# A nanobody against the helix and strand edge of PurS

The nanobody covers a patch where a helix runs beside a β-strand on PurS, a subunit of phosphoribosylformylglycinamidine synthase from a Trueperaceae bacterium. The helix presents mostly acidic side chains, while the strand offers hydrophobic ones and an exposed backbone edge.

Target: MPEFRAVVLVMLKPSLLDPQGRAVERTVQRLGSKNVKDMRIGKRIELFIEGDREAVEVQLEGLAREVLSNPITEDFSIQLSEL

Starting nanobody: QVQLVESGGGLVQAGDSLRLSCAASGRTFSDYSIGWFRQALGKEREFVAVINSSGTITYYTDSVKGRFTISRDNAKNTVYLQMNSLKPEDTAVYYCARARKGSTLGKDSQNKVDYWGQGTQVTVSS

Folding the sequences together gives this model.
Amino acid sequence: MPEFRAVVLVMLKPSLLDPQGRAVERTVQRLGSKNVKDMRIGKRIELFIEGDREAVEVQLEGLAREVLSNPITEDFSIQLSEL
Amino acid sequence: QVQLVESGGGLVQAGDSLRLSCAASGRTFSDYSIGWFRQALGKEREFVAVINSSGTITYYTDSVKGRFTISRDNAKNTVYLQMNSLKPEDTAVYYCARARKGSTLGKDSQNKVDYWGQGTQVTVSS
Repeated sequence: MPEFRAVVLVMLKPSLLDPQGRAVERTVQRLGSKNVKDMRIGKRIELFIEGDREAVEVQLEGLAREVLSNPITEDFSIQLSEL
Repeated sequence: QVQLVESGGGLVQAGDSLRLSCAASGRTFSDYSIGWFRQALGKEREFVAVINSSGTITYYTDSVKGRFTISRDNAKNTVYLQMNSLKPEDTAVYYCARARKGSTLGKDSQNKVDYWGQGTQVTVSS
């Protein structure tokens, strides 16, 4: 079976406030980087998965939507690579 | 019935960027994986990148990873290929491709394509 590396990126939806991003933004501005704005923070999730590519894509999208992200508050993307 | 129209090709220098667009006439792309293939002079058409119907999964051939980004805007029925850090080896005619419903695209997947665009030339000089 082919093996893949998947990189799943999870970010808060753009319409939602990101308090952690805002807090870090204020800290870096206080330390001198005053030109930094609109900082947002998310998760990068890396995993390996085996299977037929079409089946793996269905499985990964389901995992990302149901387990790895909160579909109400977050968006996800997946970059898939064959090993 | 479905026509795919590529645009955005041209002549550029190595290291430059280009953005290709693929627009469908009439019907939406939203149920389909959409990809890009390319064909250099004297070579077989090769897979470049694909994005799934919802736009959440991308997959790239090794030679373009980190340099090319595929994206889609289903409201505009359009798929994009952002090509950064272009190399002379990227010189080719680039074709937009719609996969058959339920299929995706990759190496040796030409038989899974139900519609091809006419192609747009990208030429990268040193």

All structures and binding changes here come from computation on predicted interfaces, and none is measured. Numbering runs sequentially along each chain, with no antibody scheme, and mutations are always in the binder.

## CDR3 on the helix, CDR2 along the strand

The first mutant is T104S/K107R. In CDR3, T104 hydrogen-bonds to target R53 and rests against target E54, while K107 has no stable partner. Predicted affinity is at parity with the start, which remains the running best. S104 adds hydrogen bonds to target E54 and E57, and R107 forms a salt bridge with target E82, without evident net benefit.

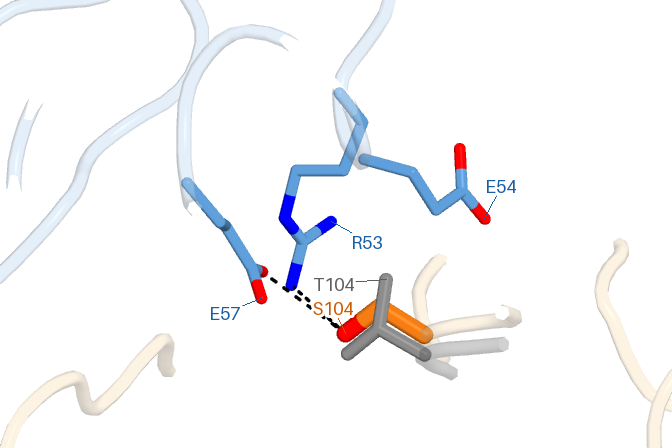
T104S beside target R53, E54 and E57, with the old side chain gray, the new one orange and target residues blue. In every panel, a dashed line is a polar contact in that particular model; some don't hold up in repeat predictions, and the text doesn't count them.

In T58W/L105Y, both original residues bind through their backbones: T58 in CDR2 to target I78 and L80, L105 to target R53. Predicted affinity stands far below that of the running best. The model cannot place this mutant reliably. Either ring might disturb the backbone pairing.

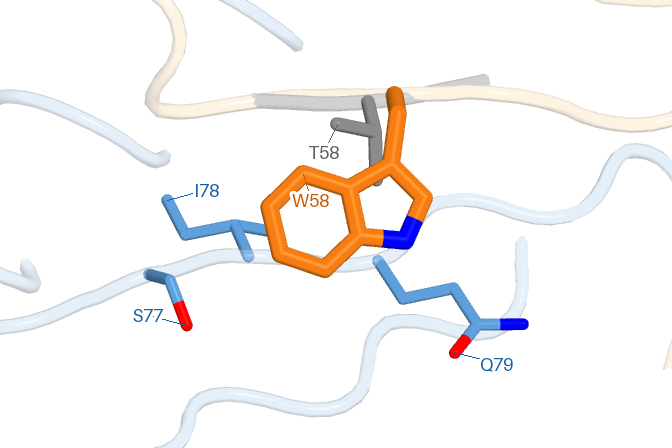
T58W near target S77, I78 and Q79.

I57Y/S103H replaces I57, which lies against target E57 and I78, and S103, which only grazes target E54. In simulations, the mutant is predicted to bind far less favorably than the running best. No dependable pose emerges. Tyrosine may be too large for the space between helix and strand, though histidine could contribute.

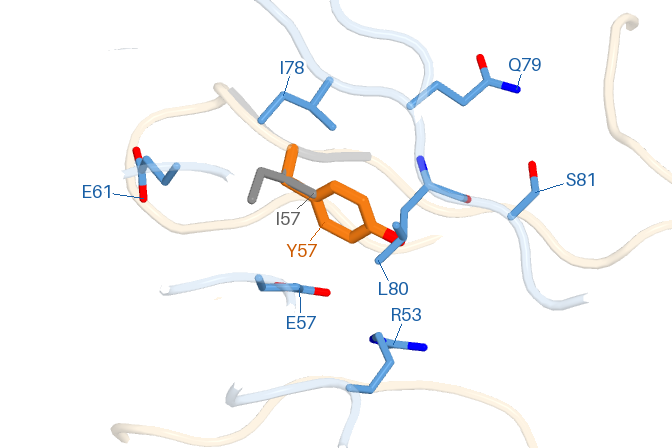
I57Y laid onto the earlier design's pose, near target R53, E57, I78 and L80.

## Around target E82

Y59T/K107R changes the unengaged K107 along with Y59, which spans target R53, L80, S81 and E82 and hydrogen-bonds to the last. The mutant gives a predicted affinity gain and becomes the running best. T59 hydrogen-bonds to target R53 and the L80 backbone, while R107 holds target E82 by a salt bridge and a backbone hydrogen bond. Since K107R brought no gain alongside T104S, removing the tyrosine may matter, perhaps by leaving E82 to the arginine.

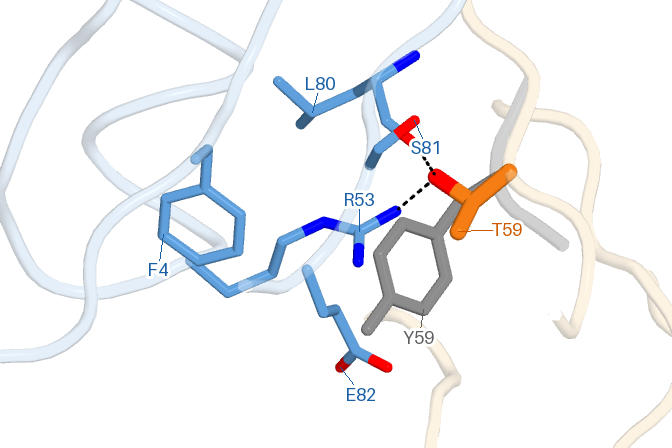
Y59T among target R53, L80, S81 and E82.

I34M/R107K alters I34, a CDR1 residue away from the interface, and the arginine holding target E82. Predicted affinity stands below that of the running best. Neither new residue keeps a target contact. Charge alone seems insufficient at 107, where arginine offers more reach and more hydrogen-bond donors, although M34 could act indirectly.

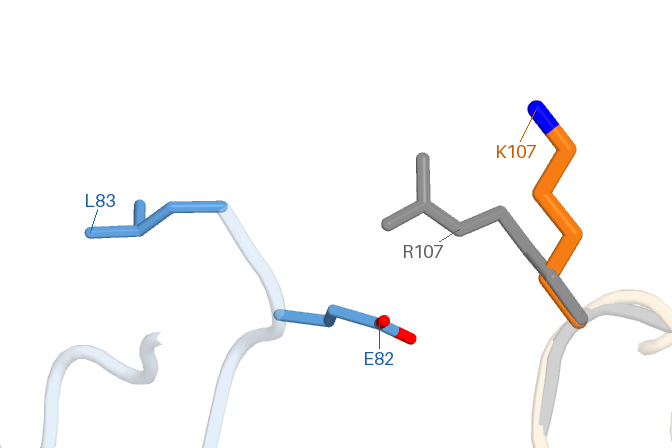
R107K near target E82 and L83.

## CDR3 and its CDR2 neighbors at the helix

In G102H/T104S, G102 skims target E54, and T104 now lies against target R53, E54 and E57, hydrogen-bonding to the two glutamates. In simulations, the mutant is predicted to bind more favorably than the running best, and it takes over that role. H102 remains peripheral. S104 adds a hydrogen bond to target R53, and L105 regains its backbone bond there, lost with Y59T/K107R. Dropping the methyl group may let the loop settle, but T104S is not isolated and gave no gain in its earlier pairing.

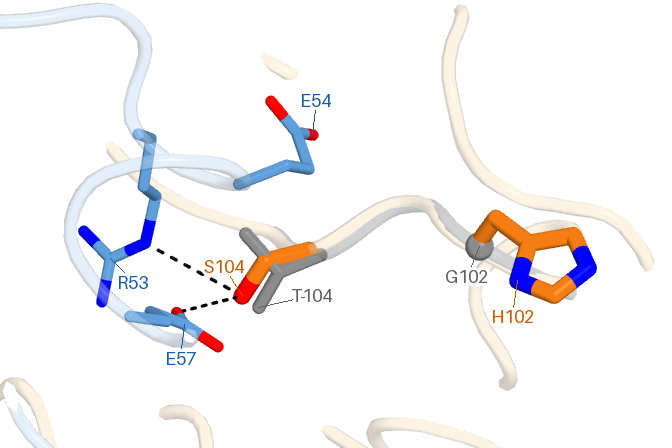
T104S and G102H by target R53, E54 and E57.

I57L/L105N changes I57, now against target E57, I78 and L80, and L105, whose backbone binds target R53. The mutant gives a large predicted affinity loss. Its placement is too uncertain to read contacts. Leucine branches differently from isoleucine, and asparagine removes a hydrophobic side chain that may support CDR3.

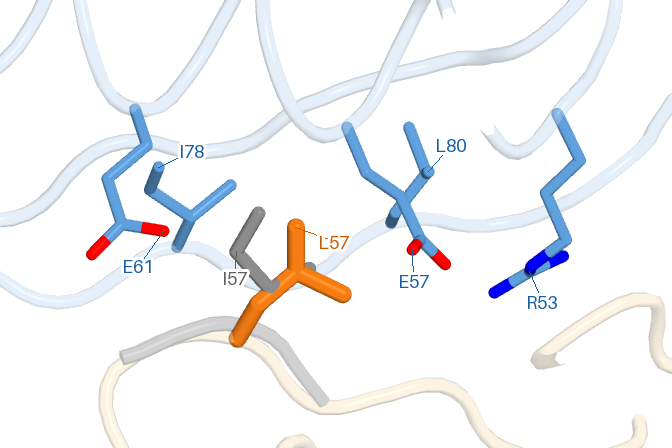
I57L among target R53, E57, I78 and L80.

N52I/S103D replaces N52, hydrogen-bonded to target E61, and S103, at the fringe of target E54. Predicted affinity stands about level with that of the running best, which is retained. I52 leans on target E57, D103 brings negative charge near target E54, and S104 loses its bond to target R53. The new packing may offset these costs.

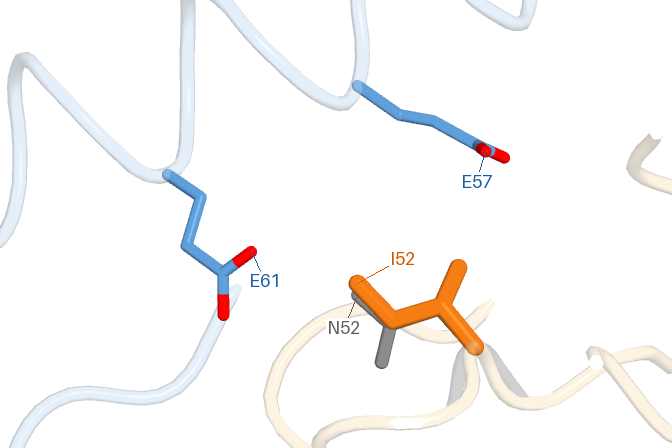
N52I beside target E57 and E61.

S104Y/G106P changes the serine bonded to target R53, E54 and E57, and a glycine just reaching target E82. In simulations, the mutant is expected to bind far less favorably than the running best. Y104 touches the helix without hydrogen-bonding to it. Binder H102 gains a bond to target E54, but L105 and R107 lose their backbone bonds and K112 loses its salt bridge to that glutamate. A bulky ring and a rigid proline plausibly reshape the loop.

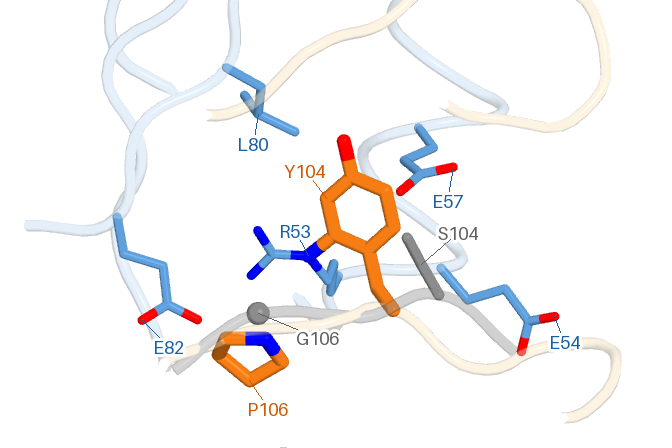
S104Y and G106P near target R53, E54, E57 and E82.

I57L/G106H revisits the isoleucine between helix and strand and the glycine near target E82. The mutant gives a predicted affinity loss. L57 keeps the same partners, target E57, I78 and L80. H106 presses against target R53, while L105 and R107 lose their backbone bonds. The contacts point toward crowding at 106 without clearing leucine.

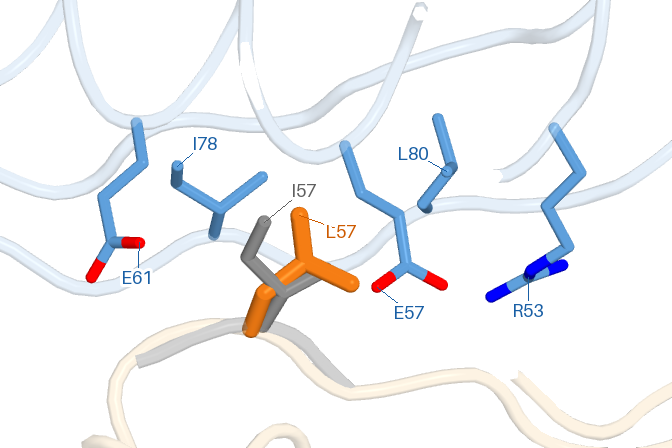
I57L with target R53, E57, I78 and L80.

## Between target R53 and the end of the strand

T59Y/R107K restores two starting residues. T59 currently bonds to target R53 and L80, and R107 to target E82. Predicted affinity stands far below that of the running best. Y59 recovers its broad contact with the strand, but K107 disengages and binder I57 leaves target L80. Tyrosine's bond to target E82 apparently cannot replace the lost interactions.

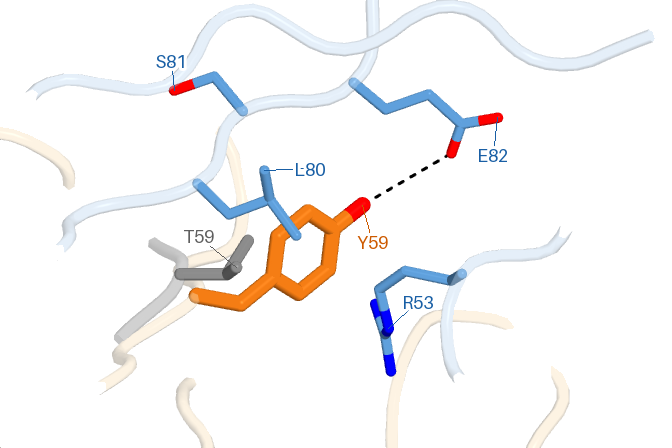
T59Y against target R53, L80, S81 and E82.

S104T/R107K also reverts two residues, the serine bonded to the helix and the arginine on target E82. In simulations, the mutant is predicted to bind far less favorably than the running best. Neither T104 nor L105 hydrogen-bonds to target R53, and K107 finds no partner. CDR3 seems to loosen at both ends of its site.

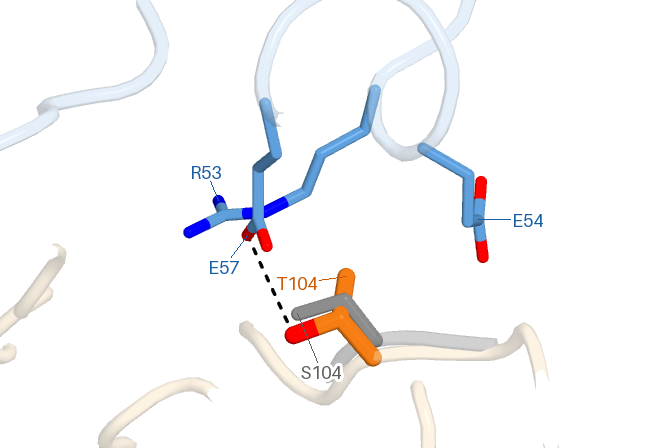
S104T beside target R53, E54 and E57.

N52L/R107Y replaces the residues bonded to target E61 and E82, respectively. The mutant gives a large predicted affinity loss. The model settles on no trustworthy arrangement. Because isoleucine was tolerated at 52, losing the arginine is the likelier cause, though unproven.

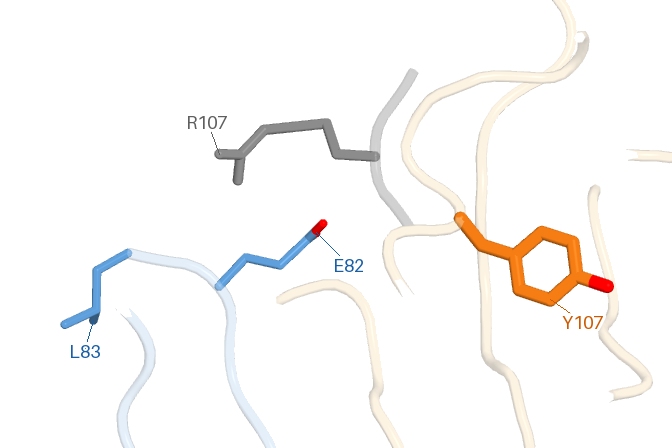
R107Y laid onto the earlier design's pose, near target E82 and L83.

T59L/S103K changes the threonine bonded to target R53 and L80, and the serine bordering target E54. Predicted affinity stands above that of the running best, so both mutations carry forward. L59 gives up hydrogen bonds and lies along target L80, S81 and E82. K103 hardly reaches target E54. Nonpolar packing may suit this stretch of strand, and added positive charge may suit the acidic helix.

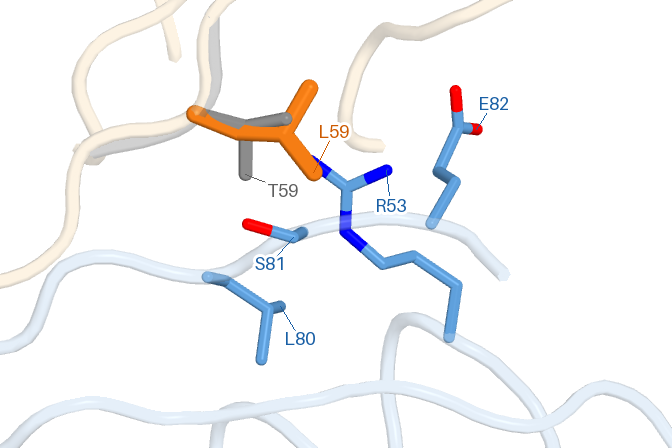
T59L near target R53, L80, S81 and E82.

## The acidic face and its edges

S54E/S104H replaces two binder serines: S54, hydrogen-bonded to target E61, and S104, bonded to target R53, E54 and E57. In simulations, the mutant is expected to bind far less favorably than the running best. The new glutamate faces the like charge of target E61, H104 keeps a hydrogen bond only to target E57, and binder K112 loses its salt bridge. Repulsion and bulk probably both contribute.

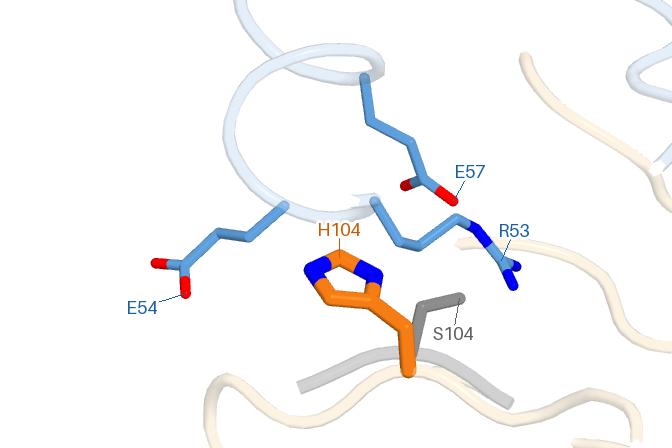
S104H by target R53, E54 and E57.

K103L/G106S changes two marginal contacts, K103 near target E54 and G106 near target R53 and E82. The mutant gives a predicted affinity loss. L103 meets target E54 and S106 hydrogen-bonds to target E82, but R107 loses its backbone bond there and L59 shifts toward target R53. As with proline and histidine, a side chain at 106 may displace its neighbors.

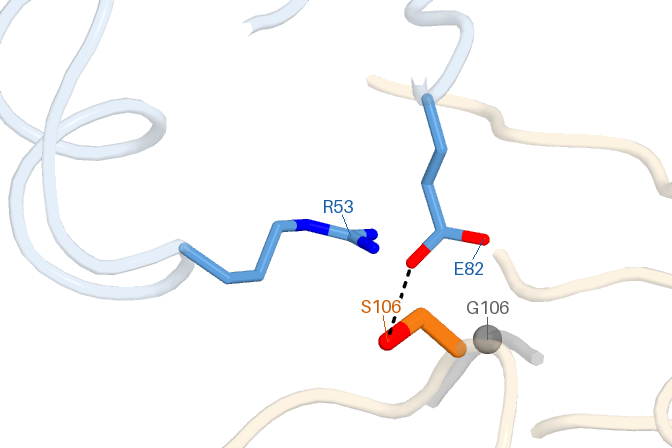
G106S near target R53 and E82.

L59R/R107K replaces the leucine along target L80, S81 and E82 and the arginine on E82. Predicted affinity stands far below that of the running best. R59 forms a salt bridge with target E57 but sits close to the positive target R53, which loses its bonds to S104 and L105. K107 no longer holds target E82. Local repulsion probably compounds that loss.

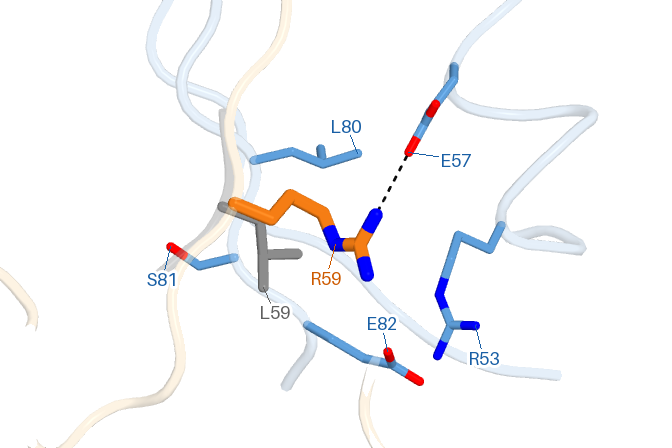
L59R among target R53, E57, L80 and E82.

In T56K/K112Y, T56 hydrogen-bonds to target E61, touches F76 and pairs its backbone with I78, while K112 forms a salt bridge with target E54. In simulations, the mutant is predicted to bind about as favorably as the running best, which stays. K56 preserves the backbone pairing and lies against target E61 and F76, and Y112 is unengaged. The K112 salt bridge appears dispensable here, perhaps offset as N52 bonds to target E61 and I57 meets target L80.

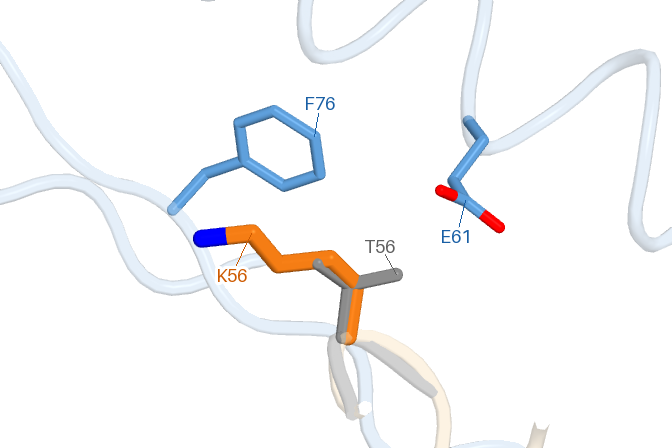
T56K beside target E61 and F76.

L59H/K103R changes the leucine on the strand and the lysine near target E54. The mutant gives a large predicted affinity loss. H59 touches the same target residues as leucine, and R103 gains a salt bridge with target E54, although S104 loses its bond to target R53. These contacts do not readily explain so large a drop.

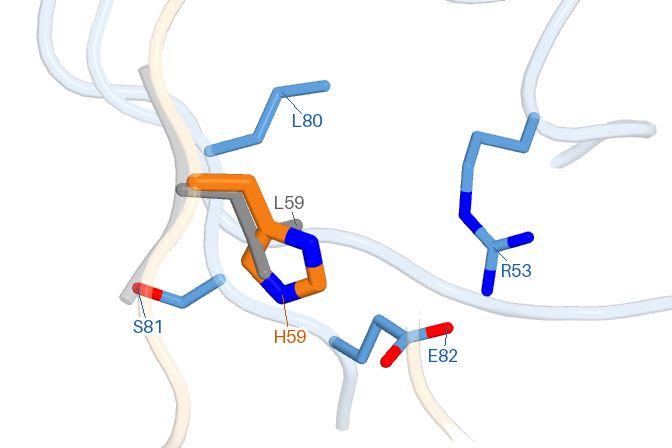
L59H near target R53, L80, S81 and E82.

## The whole interface

The best design carries Y59L/G102H/S103K/T104S/K107R relative to the start. Its predicted binding is far better, and its interface is modelled with confidence.

Final nanobody: QVQLVESGGGLVQAGDSLRLSCAASGRTFSDYSIGWFRQALGKEREFVAVINSSGTITLYTDSVKGRFTISRDNAKNTVYLQMNSLKPEDTAVYYCARARKHKSLGRDSQNKVDYWGQGTQVTVSS

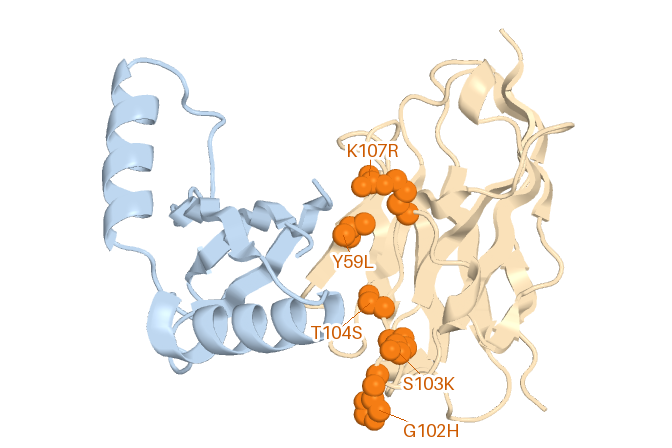
The final complex, with the target pale blue, the binder pale orange and side chains that differ from the start as orange spheres.

On the target strand, the predictions favor backbone pairing from binder positions 56 and 58 to target I78 and L80, with isoleucine at 57 between strand and helix and leucine at 59. Framework Y60 and K65 add contacts to target Q79 and S81. Target E82 is best served by arginine at 107, and every return to lysine accompanies a predicted loss.

On the helix, they favor small hydrogen-bonding side chains: serine at 104 for target R53, E54 and E57, and serine at 54 for target E61. Glycine at 106 seems to leave room for the backbone bonds of L105 and R107. Positions 52, 56, 103 and 112 tolerate some change.

Because the mutations come in pairs, individual assignments remain inferences. The predictions disfavor rings at 57, 58, 104 and 105, rings or arginine at 59, any tested replacement of G106, and an acid at 54 facing target E61. A new salt bridge or hydrogen bond is not enough by itself, especially when CDR3 loosens its hold on target R53 or E82.